A binder for this site on a nuclear transport factor 2 family protein from an unclassified Sphingobium faced a mixed chemical problem. It had to cover nonpolar side chains on helices and strands while accommodating the charged residues and exposed backbone beside them. All structures and binding outcomes described here were computed, and none came from experiment.

Target sequence: MGRIAETVAPMTDSVLGPRSAADTAADIARSRQQIAELTLAYCRGVDRADEALLKSIFHDDSIVVSGAFDGNGHQFAVEICAIVRAVFDQTLHSIDHQWIEVTGDTAMGETYVVAVSTMTDLDRGKSEMLTGGRYLDRFTRRDGVWKFAARTFVSEWSRVDGTSCTDDAPSAMQGLGDHPAARWH

Starting binder sequence: NQEEFVRVFRRIMERKLRAALQERKDAGDPDGIEQVKTIFENAANIVAPIFDGDDADEFREEIREIIDDA

Predicted complex (target, then binder):
Amino acid sequence: MGRIAETVAPMTDSVLGPRSAADTAADIARSRQQIAELTLAYCRGVDRADEALLKSIFHDDSIVVSGAFDGNGHQFAVEICAIVRAVFDQTLHSIDHQWIEVTGDTAMGETYVVAVSTMTDLDRGKSEMLTGGRYLDRFTRRDGVWKFAARTFVSEWSRVDGTSCTDDAPSAMQGLGDHPAARWH
Amino acid sequence: NQEEFVRVFRRIMERKLRAALQERKDAGDPDGIEQVKTIFENAANIVAPIFDGDDADEFREEIREIIDDA
Repeated sequence: MGRIAETVAPMTDSVLGPRSAADTAADIARSRQQIAELTLAYCRGVDRADEALLKSIFHDDSIVVSGAFDGNGHQFAVEICAIVRAVFDQTLHSIDHQWIEVTGDTAMGETYVVAVSTMTDLDRGKSEMLTGGRYLDRFTRRDGVWKFAARTFVSEWSRVDGTSCTDDAPSAMQGLGDHPAARWH
Repeated sequence: NQEEFVRVFRRIMERKLRAALQERKDAGDPDGIEQVKTIFENAANIVAPIFDGDDADEFREEIREIIDDA
């Protein structure tokens, strides 16, 4: 029994015999898992204002469309992180269900999301703003690595609730301190 | 509802913008003032999808007016 990476080498056009159906199914399943992880990393990147993480999951030539923004994904990463730091007390992007379709080295995704943002409102204390919508995504695999090629946000509903945030520092920006998980971040 | 959401969000964003500009002015930080202007203009553009079209345009115009007066 050979090593997985060494036993399933990509075949060139000059070799007869395409990948087996089992190899293709395994690649699709692995690709779906890797793509789902990109969508989770996006949420972490925005909620922690982690520009480096966000740039790492978007291709250099990727496109993001969100409202009037229509531009490069790395530029979006710079701008969204600056906004999160300056405007919101906390954000939490909660992934709901997803639909991911893989075709070779391309994929399409639809991710349902609820984003919760807390903002200080001096007249009313703190407000909790909720936005529900969908991310419509395109992914490509290049040199064996999946990243976002495009992401469009479609806002579908929003609401505001009058809730107080705790006196603790915003959780998305707060370090882990002495928590055991700190050694992994 | 949507009207309340728009009203609350606009109020908070405008107050945060004015406070951030004033803080940088008090600190004598002209580069910081320009950074705040850029951040809030970008915020208005990126978050506009949570408004309908006319409300989104009004929001962007209000933010731009504050920036221009600063």

The 70-residue binder met the target with two helices. The first lay against the target's Met119, Asp121, Met129 and Val160, and the second against its Phe69, Ala82 and Ile83.

The first variant combined Ala20Gln in helix 1 with Ile46Gln in helix 2 and was predicted to stabilize the complex greatly. Ala20 had made no steady contact, whereas the longer glutamine hydrogen-bonded to the backbone of target Ala86. Position 46 exchanged packing on the target's Phe69 and Phe76 for hydrogen bonds to its Ser66, including the backbone. Both amides plausibly satisfied exposed polar groups, although their contributions could not be separated. Both were carried forward.

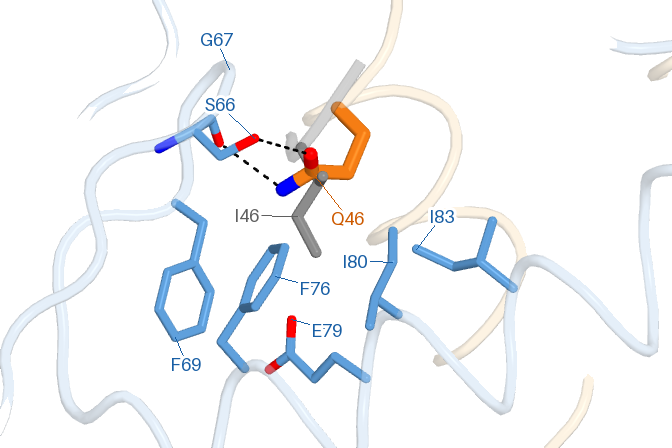
Ile46Gln near target Ser66, Phe69 and Phe76, with the old side chain gray, the new one orange and target residues blue. Throughout, dashed lines are the polar contacts of just the one model drawn; some don't hold up in repeat predictions, and the text doesn't count them.

Pro49Ile, in helix 2, was also predicted to stabilize the complex. Proline had rested on target Gly67, while isoleucine reached Ser155. Restoring a backbone NH may have helped the helix too, since proline cannot donate that hydrogen bond. The edit joined the best design so far.

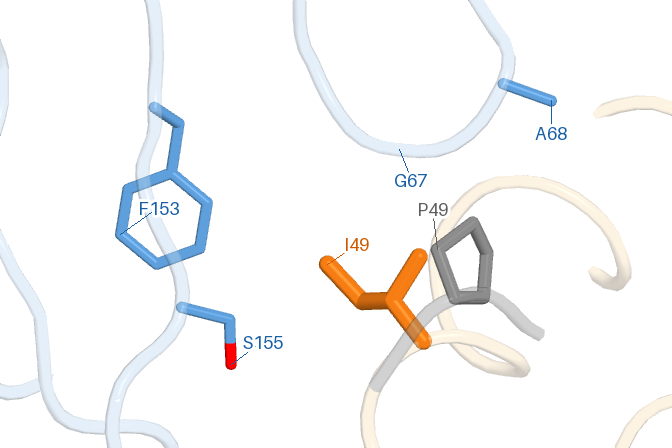
Pro49Ile with target Gly67, Ala68, Phe153 and Ser155.

Pairing Arg15Gln in helix 1 with Ile50Leu in helix 2 gave a predicted destabilization. Arg15 had formed salt bridges with target Asp121 and Asp123, which neutral glutamine replaced with packing and a backbone hydrogen bond at Leu122. Leu50 kept target Met129 but traded Ser158 for Thr131. Lost charge pairing was a plausible cause, though not an isolated one, and neither edit was kept.

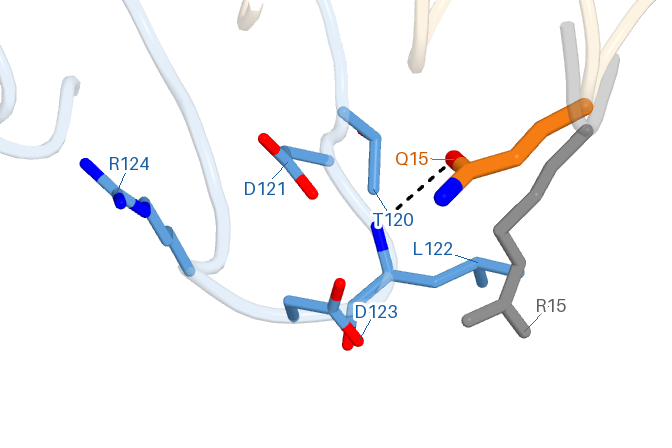
Arg15Gln with target Asp121, Leu122, Asp123 and Arg124.

Arg11Lys with Asn42Phe was predicted to destabilize the complex severely. Arg11 had sat near the like charge of target Arg124, and lysine made no steady contact. In helix 2, Phe42 packed on the target's Phe69, Phe76, Glu79 and Ile83 but lost asparagine's hydrogen bond to Glu79. Covering a carboxylate without a polar partner may have cost more than the packing repaid.

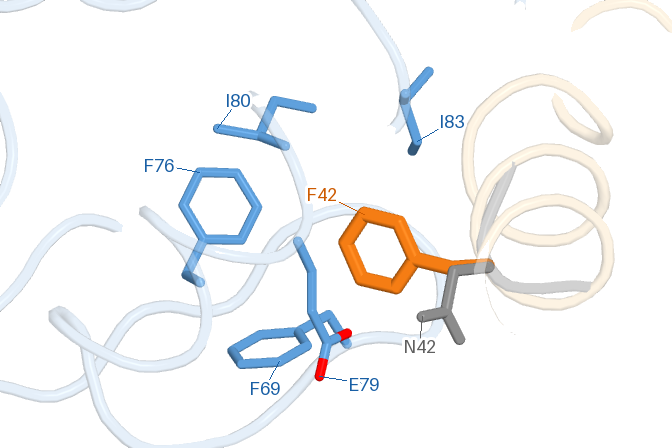
Asn42Phe with target Phe69, Phe76, Glu79 and Ile83.

The helix 1 edits Phe9Met and Gln20Leu together lowered the predicted stability. Phe9 had spanned the target's Phe88, Met119, Met129 and Val160, but methionine touched only Met119. Leucine, lacking an amide, lost the hydrogen bond to target Ala86. Either loss could have accounted for the result.

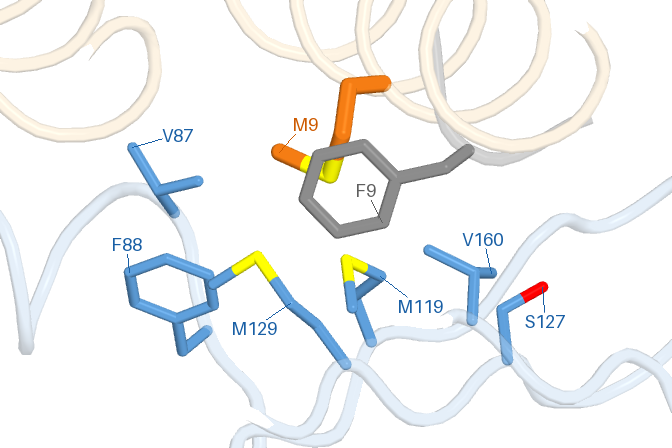
Phe9Met with target Phe88, Met119, Met129 and Val160.

Glu14Lys, a charge reversal in helix 1, was predicted to destabilize the complex. Neither side chain touched the target steadily, and binder Arg11 even regained a salt bridge to target Asp121, so the contacts did not explain the outcome.

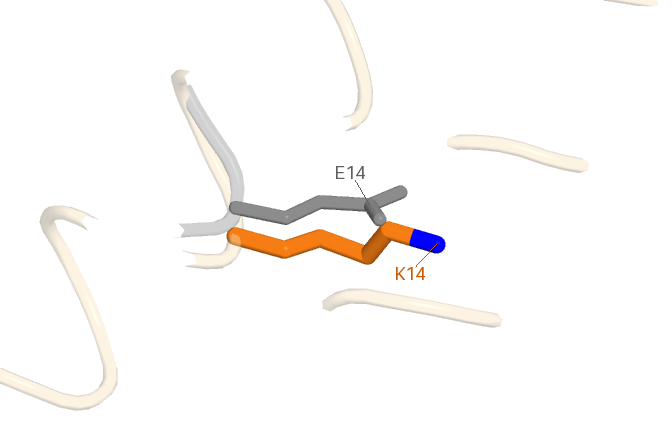
Glu14Lys, with no target residue close enough to be drawn.

For Gln20Tyr, the predicted destabilization was large. The hydrogen bond to target Ala86 disappeared, the tyrosine only grazed target Leu122, and the binder shifted position. Because this edit came alone, it supported a role for glutamine here, probably through its reach and hydrogen bonding, which a rigid ring could not reproduce.

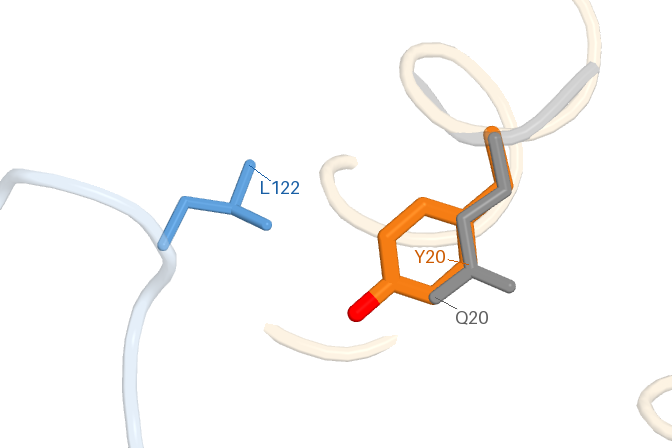
Gln20Tyr with target Leu122, the old binder laid onto the new pose.

Ala43Leu and Val47Tyr, both in helix 2, were predicted to destabilize the complex sharply. Ala43 had fitted against target Ile83, and Val47 against target Met129. Enlarging both may have overcrowded the interface, but the variant could not be placed reliably, so its contacts were unknown.

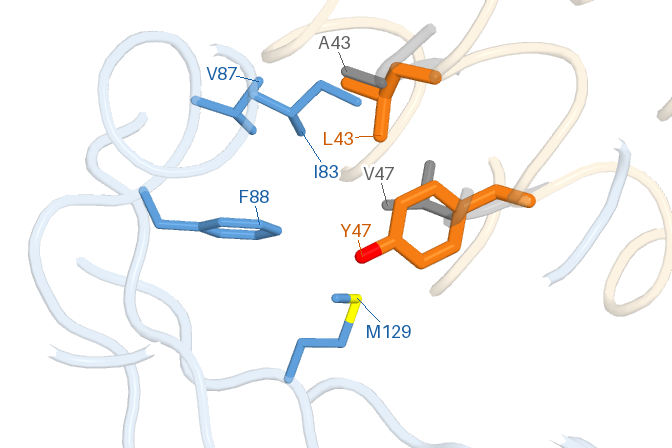
Ala43Leu and Val47Tyr with target Ile83, Val87, Phe88 and Met129.

Combining Gln20Thr with Phe40Met likewise caused a large predicted loss of stability, leaving the binding arrangement uncertain. Threonine was probably too short to bond to target Ala86 as glutamine had. In helix 2, flexible methionine replaced a ring that had rested on target Val87. Neither edit could be blamed alone.

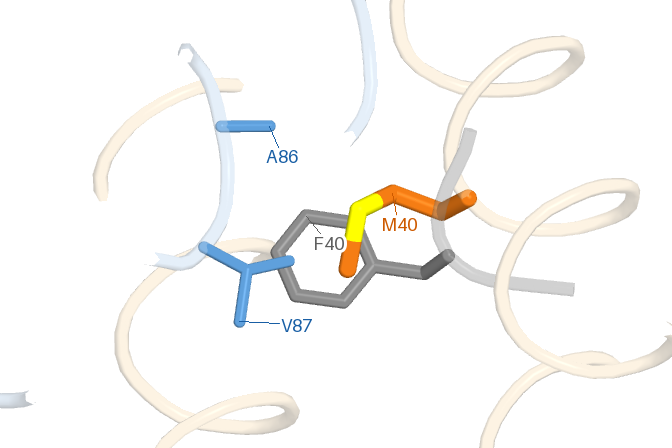
Phe40Met with target Ala86 and Val87.

A less stable complex was predicted for Val6Ala with Arg15Trp, both in helix 1. Alanine lost valine's contact with target Val160. Tryptophan lay against target Leu122 but could not replace the salt bridges to Asp121 and Asp123, and the binder moved. The result again suggested that this acidic patch preferred a cation.

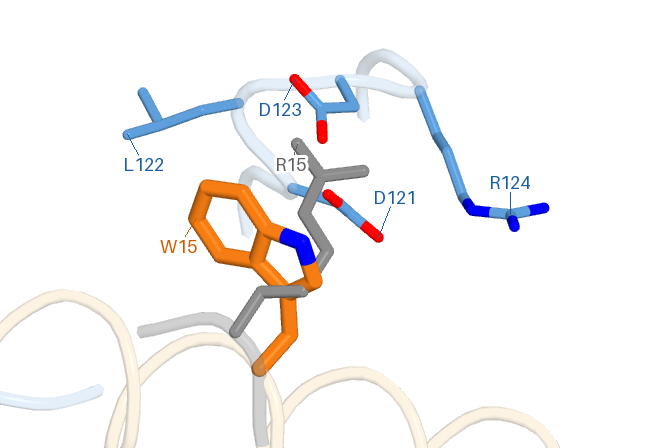
Arg15Trp with target Asp121, Leu122, Asp123 and Arg124.

Ile12Leu with Ala43Gly was predicted to destabilize the complex strongly. In helix 1, Ile12 had packed on target Met119 and Asp121, and leucine changed its branching. Glycine removed the methyl group that met target Ile83 and may also have loosened helix 2. With no dependable model of the bound state, these explanations remained tentative.

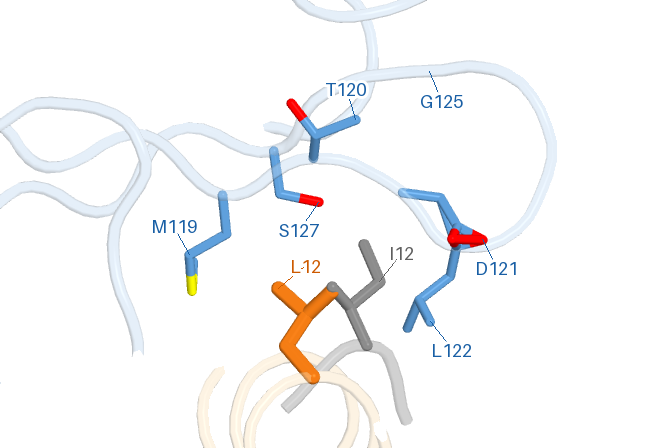
Ile12Leu with target Met119, Thr120, Asp121 and Leu122.

When Phe9Met was paired with Arg15Lys, predicted stability fell. Methionine reached the target's Met119 and Met129 but not Phe88 or Val160. Lysine kept the salt bridge to target Asp123 and touched Leu122, while losing Asp121. Both Met9 variants thus covered less of the nonpolar patch, which hinted that a broad ring suited it better.

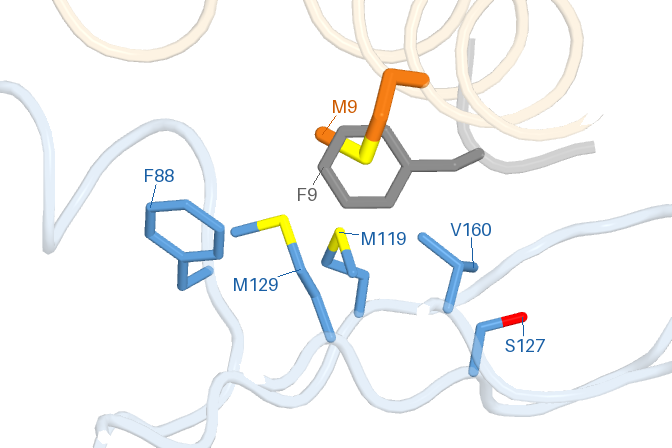
Phe9Met with target Phe88, Met119, Ser127, Met129 and Val160.

Phe5Leu, near the start of helix 1, was predicted to destabilize the complex. Phenylalanine had lain along the target's Val160, Asp161 and Gly162, whereas leucine reached only Val160. Binder Val6 and Phe9 also lost contacts. Leucine apparently gave up packing without offering anything in exchange.

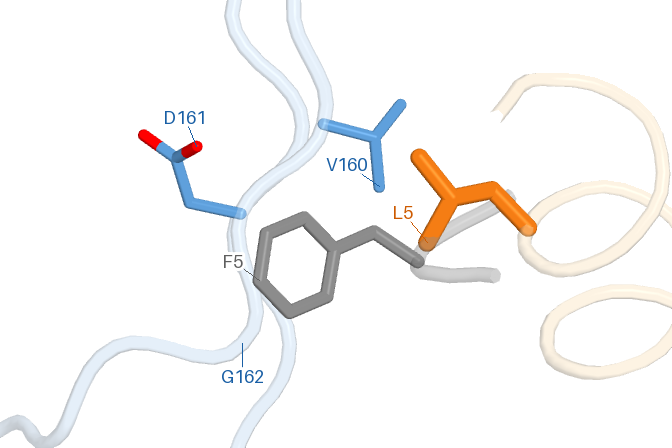
Phe5Leu with target Val160, Asp161 and Gly162.

Phe5Asn together with Ile50Phe was predicted to stabilize the complex. Asparagine also gave up the ring's packing on target Asp161 but, unlike leucine, hydrogen-bonded to the backbone of Val160 and Gly162. Phe50 kept isoleucine's contacts with target Met129 and Ser158 and extended to Thr131 and Val160. Polar pairing and broader packing could each have contributed, and both edits entered the best design so far.

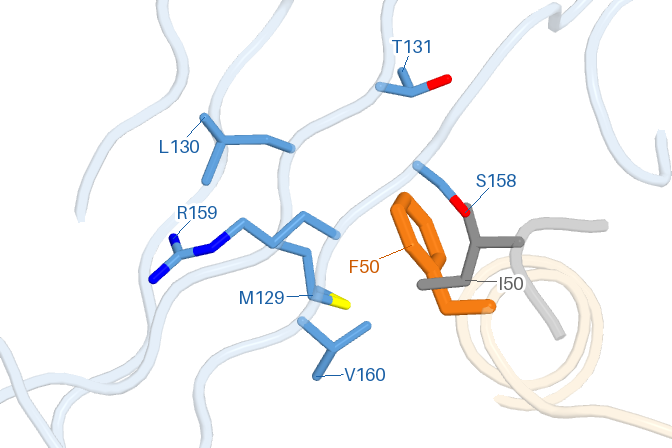
Ile50Phe with target Met129, Thr131, Ser158 and Val160.

Val8Asn with Arg15Lys, both in helix 1, left the predicted stability essentially unchanged. Position 8 exchanged packing on target Gly162 for hydrogen bonds to Arg124. Lys15 formed salt bridges with target Asp121 and Asp123, where arginine in this design had paired only with Asp121. However, binder Asn5 lost its bond to Gly162, and Arg11 its salt bridge. Gains and losses seemingly balanced, and the edits were not adopted.

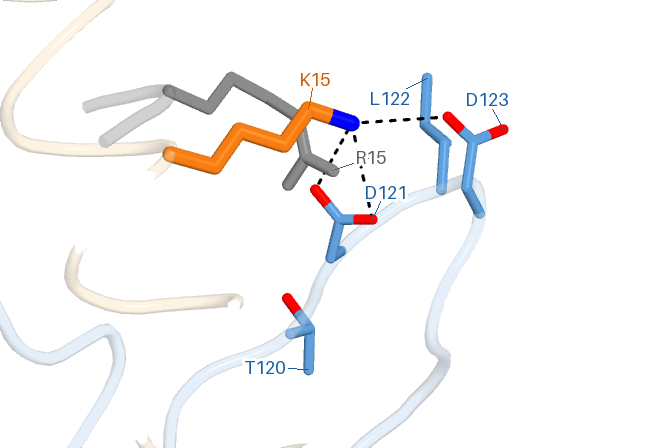
Arg15Lys with target Thr120, Asp121, Leu122 and Asp123.

The best design overall carried Phe5Asn, Ala20Gln, Ile46Gln, Pro49Ile and Ile50Phe. Its interface was modelled with confidence, and its complex was predicted to be far more stable than the starting one.

Final binder sequence: NQEENVRVFRRIMERKLRAQLQERKDAGDPDGIEQVKTIFENAANQVAIFFDGDDADEFREEIREIIDDA

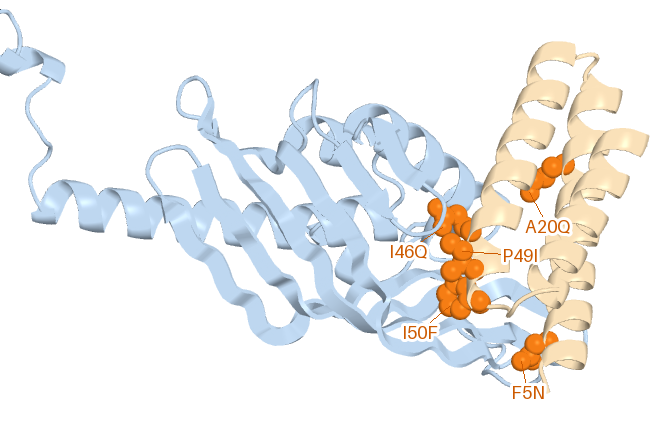
The whole final complex, with the target pale blue, the binder pale orange and side chains that differ from the start as orange spheres.

Although paired edits left many individual roles uncertain, the predictions favored a nonpolar center bordered by hydrogen bonds. Binder Phe9 and Phe50 covered the target's strands around Met129 and Val160, supported by Ile12 and Val47. Phe40 and the small Ala43 fitted against target Val87 and Ile83, and position 49 favored isoleucine over proline. At the edges, amides at binder positions 5, 20 and 46 met the target backbone at Val160 and Gly162, at Ala86, and at Ser66 and Ala68, respectively. Asn42 paired with target Glu79, and a cation at position 15 suited target Asp121.

The predictions argued against Leu5, Lys14 and Tyr20 in the binder, each tested alone. Less directly, they discouraged replacing the rings at 9 and 40, resizing Ala43, removing the charge at 15, or putting a ring in place of the amide at 42.